Client: The target is co-chaperonin GroES from Listeria monocytogenes serotype 4b: MLKPLGDRVVIEVLEAEEKTASGIVLPDSAKEKPQSGKIVAVGSGRVLDNGTKEPLEVAEGDTVIFAKYSGTEVTYEGTDYLILRESDILAITK

The starting antibody Fv, numbered sequentially along each chain, is: VH: EVQLVQSGAEVKKPGESLKISCKGSGYSSTKLYIGWVRQMPGKGLEWMGIISIESSRARYSPSFQGQVTISADKSITTAYLQWSSLKASDTAMYYCARANIAFYFFRTKLWGQGTLVTVSS VL: DIVMTQTPLSSPVTLGQPASISCRSSQSLLDDDGVNELSWLQQRPGQPPRLLIYEASRRASGVPDRFSGSGAGTDFTLKISRVEAEDVGVYYCMQTLEDPVTFGGGTKVEIK

The predicted pose of the binder on its target:
Amino acid sequence: MLKPLGDRVVIEVLEAEEKTASGIVLPDSAKEKPQSGKIVAVGSGRVLDNGTKEPLEVAEGDTVIFAKYSGTEVTYEGTDYLILRESDILAITK
Amino acid sequence: EVQLVQSGAEVKKPGESLKISCKGSGYSSTKLYIGWVRQMPGKGLEWMGIISIESSRARYSPSFQGQVTISADKSITTAYLQWSSLKASDTAMYYCARANIAFYFFRTKLWGQGTLVTVSS
Amino acid sequence: DIVMTQTPLSSPVTLGQPASISCRSSQSLLDDDGVNELSWLQQRPGQPPRLLIYEASRRASGVPDRFSGSGAGTDFTLKISRVEAEDVGVYYCMQTLEDPVTFGGGTKVEIK
């Protein structure tokens, strides 16, 4: 299990959905809207100047929209994840 | 360690069918996108298309639409590239590559070793 | 389609000297987020392509710092500060802004 540090989160990216008569298709290009994903792990929070931790606003299980080109791709135990900072997350959905 | 392992070299005659494969070895998830790239002898790289292993949904470069079929078998984490009737002009090296999970195109460090297809009579 | 034009076609270089490869696109590669969707690939003889640079200037992991990318919009450059024997091969620029993904014609780097 990946455990992100500080204000980082681990994301499993969701496939974009676009339905046709033949089913779901891939997005057209890199110009498409920001990506979405499911948070599978969260860090313990950012350490503030006074030594306390600021908890994250997102939690495991949240579906989020994040900025395209954000984060670092990592493969762990045969699964691809994206590691973001909380500031890369634009919104919680669902 | 994850790898893309392609099927072996093929020698074919014009008019024959062919299906070559690209297997994601070491993957525990079917959330995997595989792209195909052609390199004709002594030439540069050409993007052919991309497929989601999980959904089996494919997108083609316009130049290759209707010329090849890209498919997947998610039970074995494998993408395929297939011709119903090979032409001599299909002689080329064919690479598969993993697309980034956050971006659906080739900003990828992981490439298969290539499959050489030779079509001649 | 976005046309990618590379120059030179061949770049013979004395070992230890710099090399510079140019790539020009038929339209701007800058996306809505201010990111240039331009990558550089290296193909050593007999090997599959290898990602060197993405987003015009960011080095992929494991790529030596003698490789650097620069440029924006329609004009991009790959530089090798000190060419080593292992750098022999063909270098391609690649745009990922729009479908279809398109590549430059390649630049062969070789030791003279």

Consultant: All structures and binding effects here are computed predictions rather than measurements.

Client: Do heavy-chain S29L, S55H and Y104N together hurt or help binding?

Consultant: The starting design has no reliable pose, so the old residues' contacts are unknown. The prediction is neither: this variant fares just as poorly, and the start remains the running best.

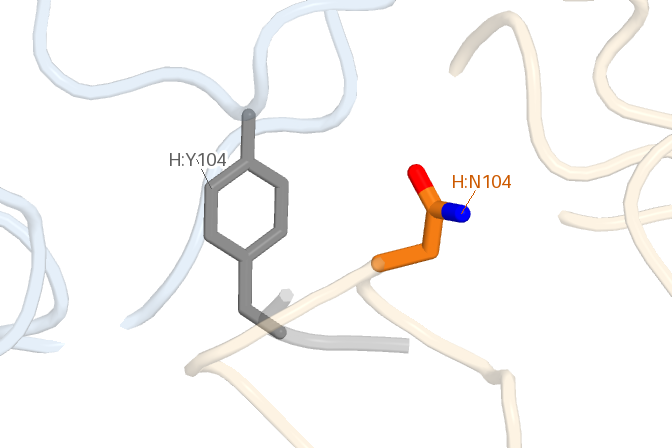
Heavy-chain Y104N, old side chain gray and new orange, with no target residue near enough to appear in blue. The close-ups each come from a single predicted structure, whose polar contacts are dashed; only those that persist from model to model count as bonds in the text.

Client: Does heavy-chain Y27R with light-chain E55V make a weaker binder?

Consultant: Again, the old contacts are unknown. Predicted binding is no weaker, just equally poor. No convincing pose emerges, and both mutations are dropped.

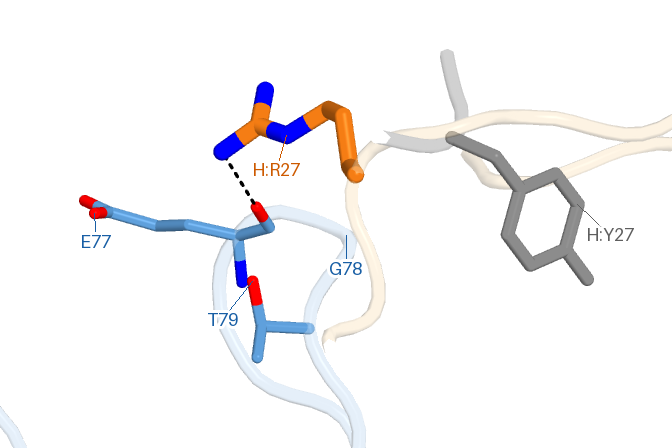
Heavy-chain Y27R with target E77, G78 and T79.

Client: Heavy-chain F106E with light-chain D32S: tighter, looser or the same?

Consultant: Neither old residue can be placed against the target. Predicted binding is tighter, making this the running best. A pose emerges in which heavy-chain E106 forms a salt bridge with target K33, while light-chain S32 has no lasting contact. The charge pairing plausibly helps, but neither mutation is tested alone.

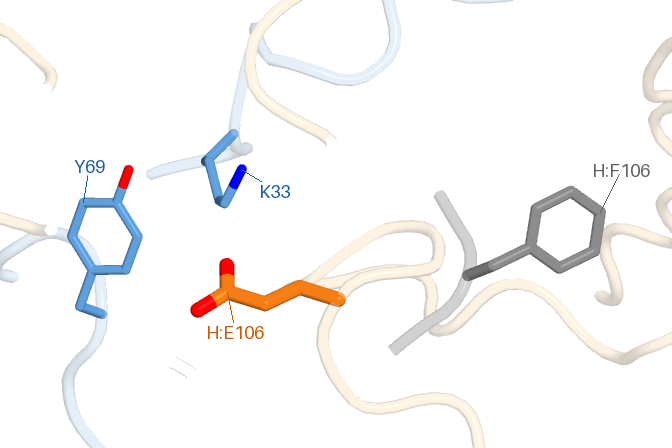
Heavy-chain F106E with target K33 and Y69.

Client: Say whether heavy-chain K31R with light-chain E98Y raises binding.

Consultant: Heavy-chain K31 only grazes target E12, as light-chain E98 does target K31. Predicted binding stays flat, so neither mutation is kept. The arginine forms a salt bridge with target E12 and hydrogen-bonds to the V13 backbone, while the tyrosine finds no steady partner. Why these added bonds bring no benefit is unclear.

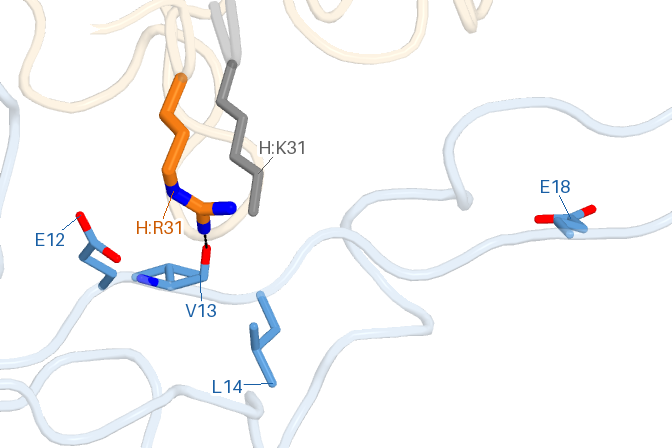
Heavy-chain K31R with target E12, V13, L14 and E18.

Client: Are heavy-chain N100T, Y104G and E106G a help, a hindrance or neither?

Consultant: The old residues respectively hydrogen-bond to target E73, rest against A30 and pair with K33. Neither, by prediction, so the running best stands. Heavy-chain T100 keeps the E73 bond, G104 bonds backbone to backbone with target G23, and G106 brushes target I24. The pose shifts, and new contacts between heavy-chain Y33 and target T20 may offset the lost salt bridge.

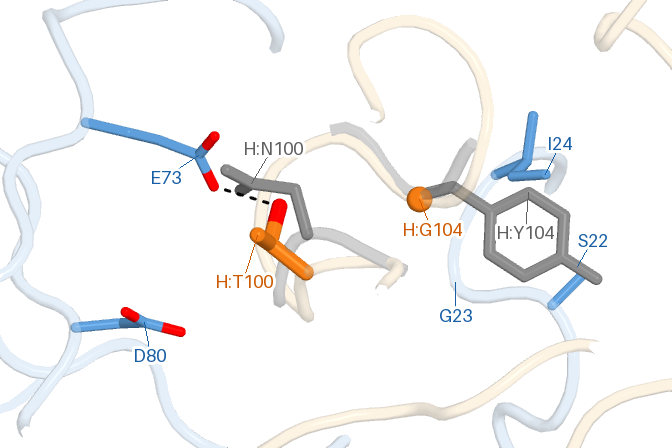
Heavy-chain N100T and Y104G with target G23, I24, E73 and D80.

Client: Does heavy-chain R57D reduce the hold on the target?

Consultant: The arginine lies against target V25. The predicted hold is essentially unaffected, and the mutation is left behind. Aspartate lies against target I24 instead, suggesting that charge here matters little in this pose.

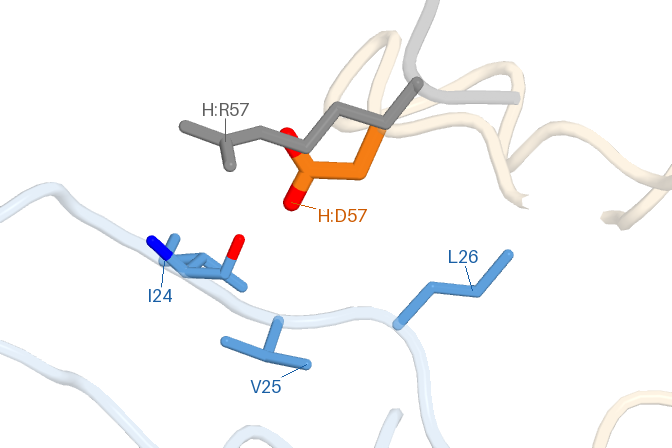
Heavy-chain R57D with target I24, V25 and L26.

Client: Do heavy-chain R98H and I101V with light-chain D99L hurt or help?

Consultant: Heavy-chain R98 forms salt bridges with target E73 and D80, heavy-chain I101 touches target V13 and E15, and light-chain D99 skims target K31. The mutations are predicted to help, and all three join the running best.

In a shifted pose, the histidine hydrogen-bonds to target D80 and the valine stays against V13. The leucine rests on target loop residue D28 and bonds to it through its own backbone. Smaller heavy-chain side chains and one fewer acid near that loop may improve the fit, though the credit cannot be divided.

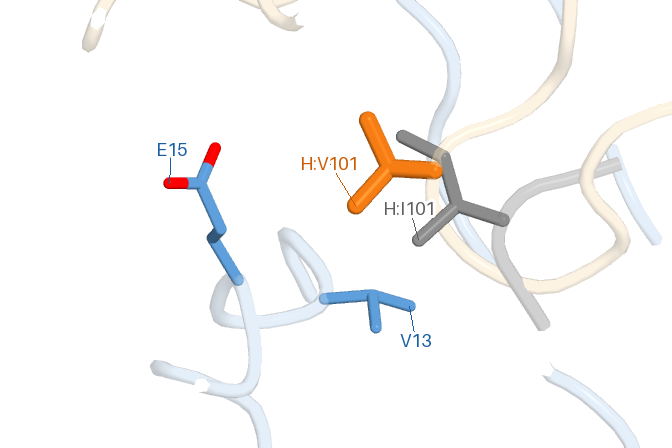
Heavy-chain I101V with target V13 and E15.

Client: Do heavy-chain K31N, H98R and E106G make a weaker binder?

Consultant: The lysine touches target E12, the histidine bonds to D80, and the glutamate now pairs with K68 and hydrogen-bonds to Y69. Yes, predicted binding is far weaker, and the variant is discarded. No reliable pose remains. Losing the glutamate may matter more in this pose than when E106G appears earlier, but the other mutations could contribute.

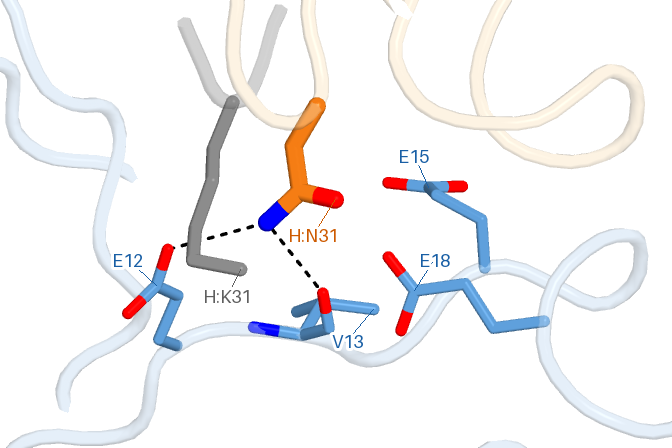
Heavy-chain K31N with target E12, V13, E15 and E18.

Client: Give a verdict on light-chain L99Y: tighter, looser or the same?

Consultant: This CDR-L3 leucine sits against target D28, with a backbone hydrogen bond to it. Predicted binding is looser, so leucine stays. Tyrosine spreads across target D28, S29 and A30 and hydrogen-bonds to S29, but the backbone bond disappears, as do heavy-chain Y33 and A58 contacts with target L26. The bulky ring may unseat the loop.

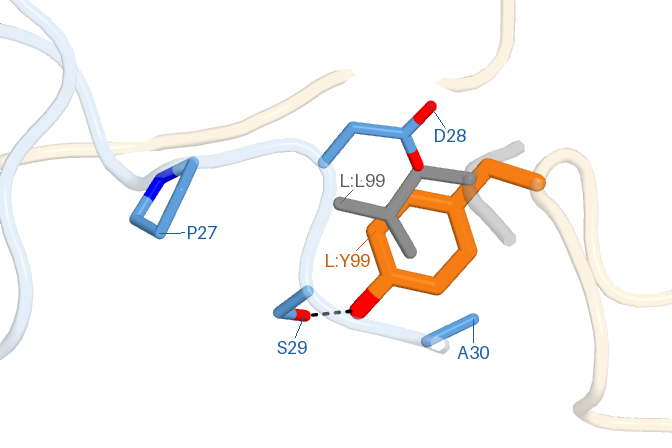
Light-chain L99Y with target P27, D28, S29 and A30.

Client: Does heavy-chain Y104L with light-chain L99E and V101I raise binding?

Consultant: Heavy-chain Y104 bonds to the target's P27 backbone and touches S29. Light-chain L99 meets target D28, while light-chain V101 has no regular partner. Predicted binding falls sharply, and nothing is kept. There is no dependable pose to inspect, but repulsion between glutamate and target D28 is a plausible cause, as is losing the tyrosine's bond.

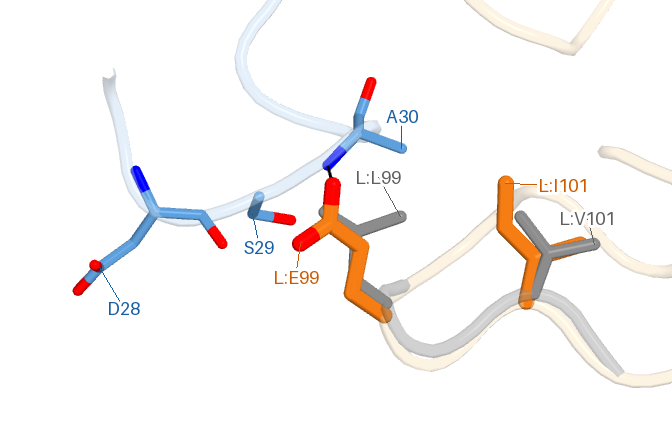
Light-chain L99E and V101I with target D28, S29 and A30.

Client: Is light-chain D33Y a help, a hindrance or neither?

Consultant: This CDR-L1 aspartate forms a salt bridge with target K33 and touches Y69. The mutation is a slight predicted help and enters the running best. Tyrosine hydrogen-bonds to the target's K33 backbone and lies across A67, K68 and Y69. The ring's broader packing seems just to outweigh the lost charge pair.

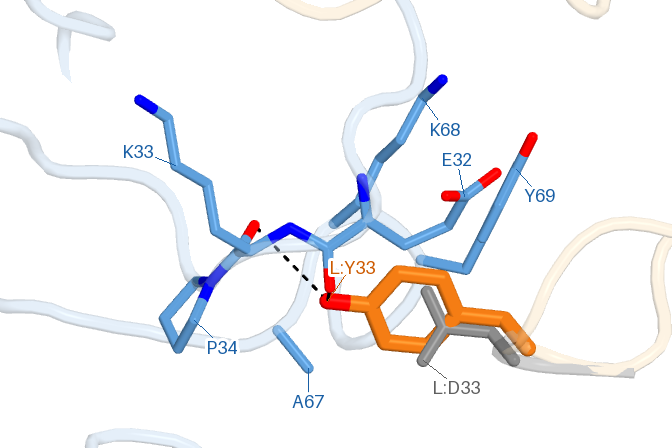
Light-chain D33Y with target K33, A67, K68 and Y69.

Client: Do heavy-chain N100T and E106G with light-chain L99E reduce the hold?

Consultant: The asparagine bonds to target E73 and D80, the glutamate to K68 and Y69, and the leucine to D28. Yes, the modelled hold is greatly reduced, so the running best is unchanged. No credible pose survives. E106G and L99E each appear in another steep decline, making both suspects, though neither is isolated.

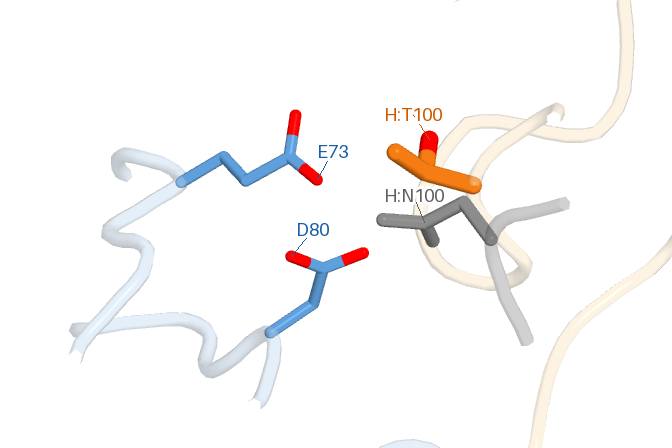
Heavy-chain N100T with target E73 and D80.

Client: Does heavy-chain N100H with light-chain S32H and L99T hurt or help?

Consultant: The asparagine bonds to target E73 and D80, the serine touches E32, and the leucine meets D28. Neither, by prediction, and none is carried forward. Heavy-chain H100 touches the same two acids without hydrogen bonds. Light-chain H32 bonds to target K33, and light-chain T99 keeps the backbone bond to target D28 while adding another through its hydroxyl. Gains and losses may cancel.

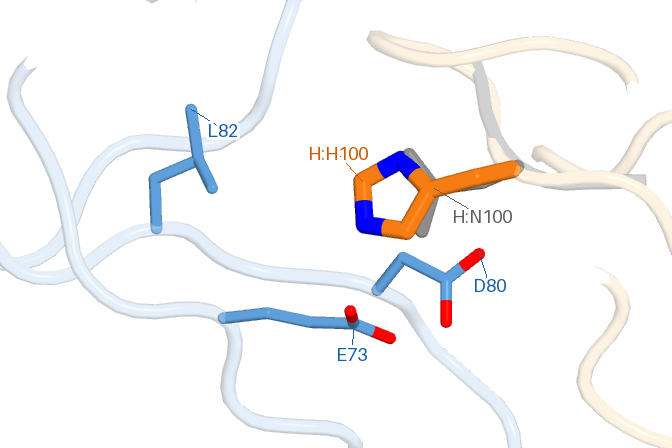
Heavy-chain N100H with target E73, D80 and L82.

Client: Does heavy-chain R59L make a weaker binder?

Consultant: This CDR-H2 arginine forms a salt bridge with target E18, hydrogen-bonds to the L26 backbone and lies against L26 and D28. Yes, predicted binding is far weaker, so arginine stays. The variant has no trustworthy pose. Leucine's side chain offers neither charge nor hydrogen bonds, so an anchor for the target loop is probably lost.

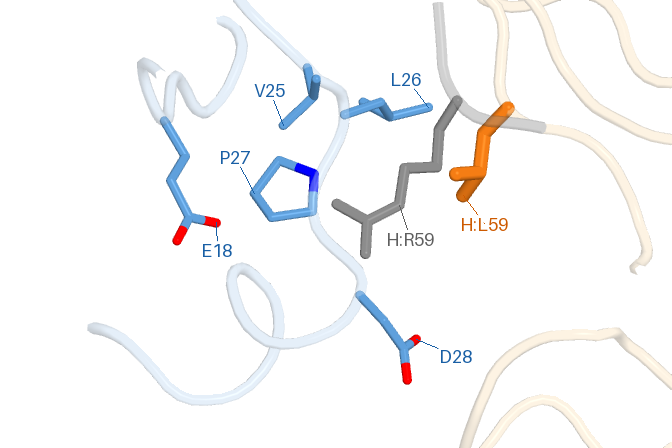
Heavy-chain R59L with target E18, L26, P27 and D28.

Client: Which design is best overall?

Consultant: It carries heavy-chain R98H, I101V and F106E with light-chain D32S, D33Y and D99L. Its predicted binding is far better than the starting design's, with moderate confidence in the interface: VH: EVQLVQSGAEVKKPGESLKISCKGSGYSSTKLYIGWVRQMPGKGLEWMGIISIESSRARYSPSFQGQVTISADKSITTAYLQWSSLKASDTAMYYCAHANVAFYFERTKLWGQGTLVTVSS VL: DIVMTQTPLSSPVTLGQPASISCRSSQSLLDSYGVNELSWLQQRPGQPPRLLIYEASRRASGVPDRFSGSGAGTDFTLKISRVEAEDVGVYYCMQTLELPVTFGGGTKVEIK

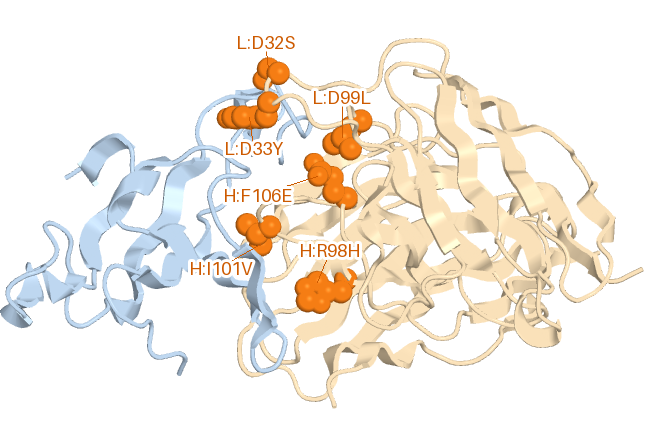
The final complex, target pale blue and binder pale orange, with side chains that differ from the start as orange spheres.

Client: What does this target want from a binder?

Consultant: At the target loop around L26 and D28, the predictions favor arginine at heavy-chain 59, the clearest single requirement, with heavy-chain Y33 and I50 against target L26. Light-chain 99 suits a modest, uncharged residue such as leucine or threonine.

Around target K68 and Y69, they favor acids and rings: heavy-chain E106 and light-chain E37 pair with the lysine, while heavy-chain F103 and light-chain Y33 supply packing. On the target's strands, heavy-chain H98, N100 and R107 offer polar partners to target E73 and D80, and small, nonpolar heavy-chain V101 covers target V13. Most of these preferences rest on modelled contacts or grouped mutations.

The predictions argue against leucine at heavy-chain 59, tyrosine at light-chain 99 and, less certainly, glutamate at light-chain 99 or glycine at heavy-chain 106 in the final pose. They favor preserving the existing anchors over simply adding contacts.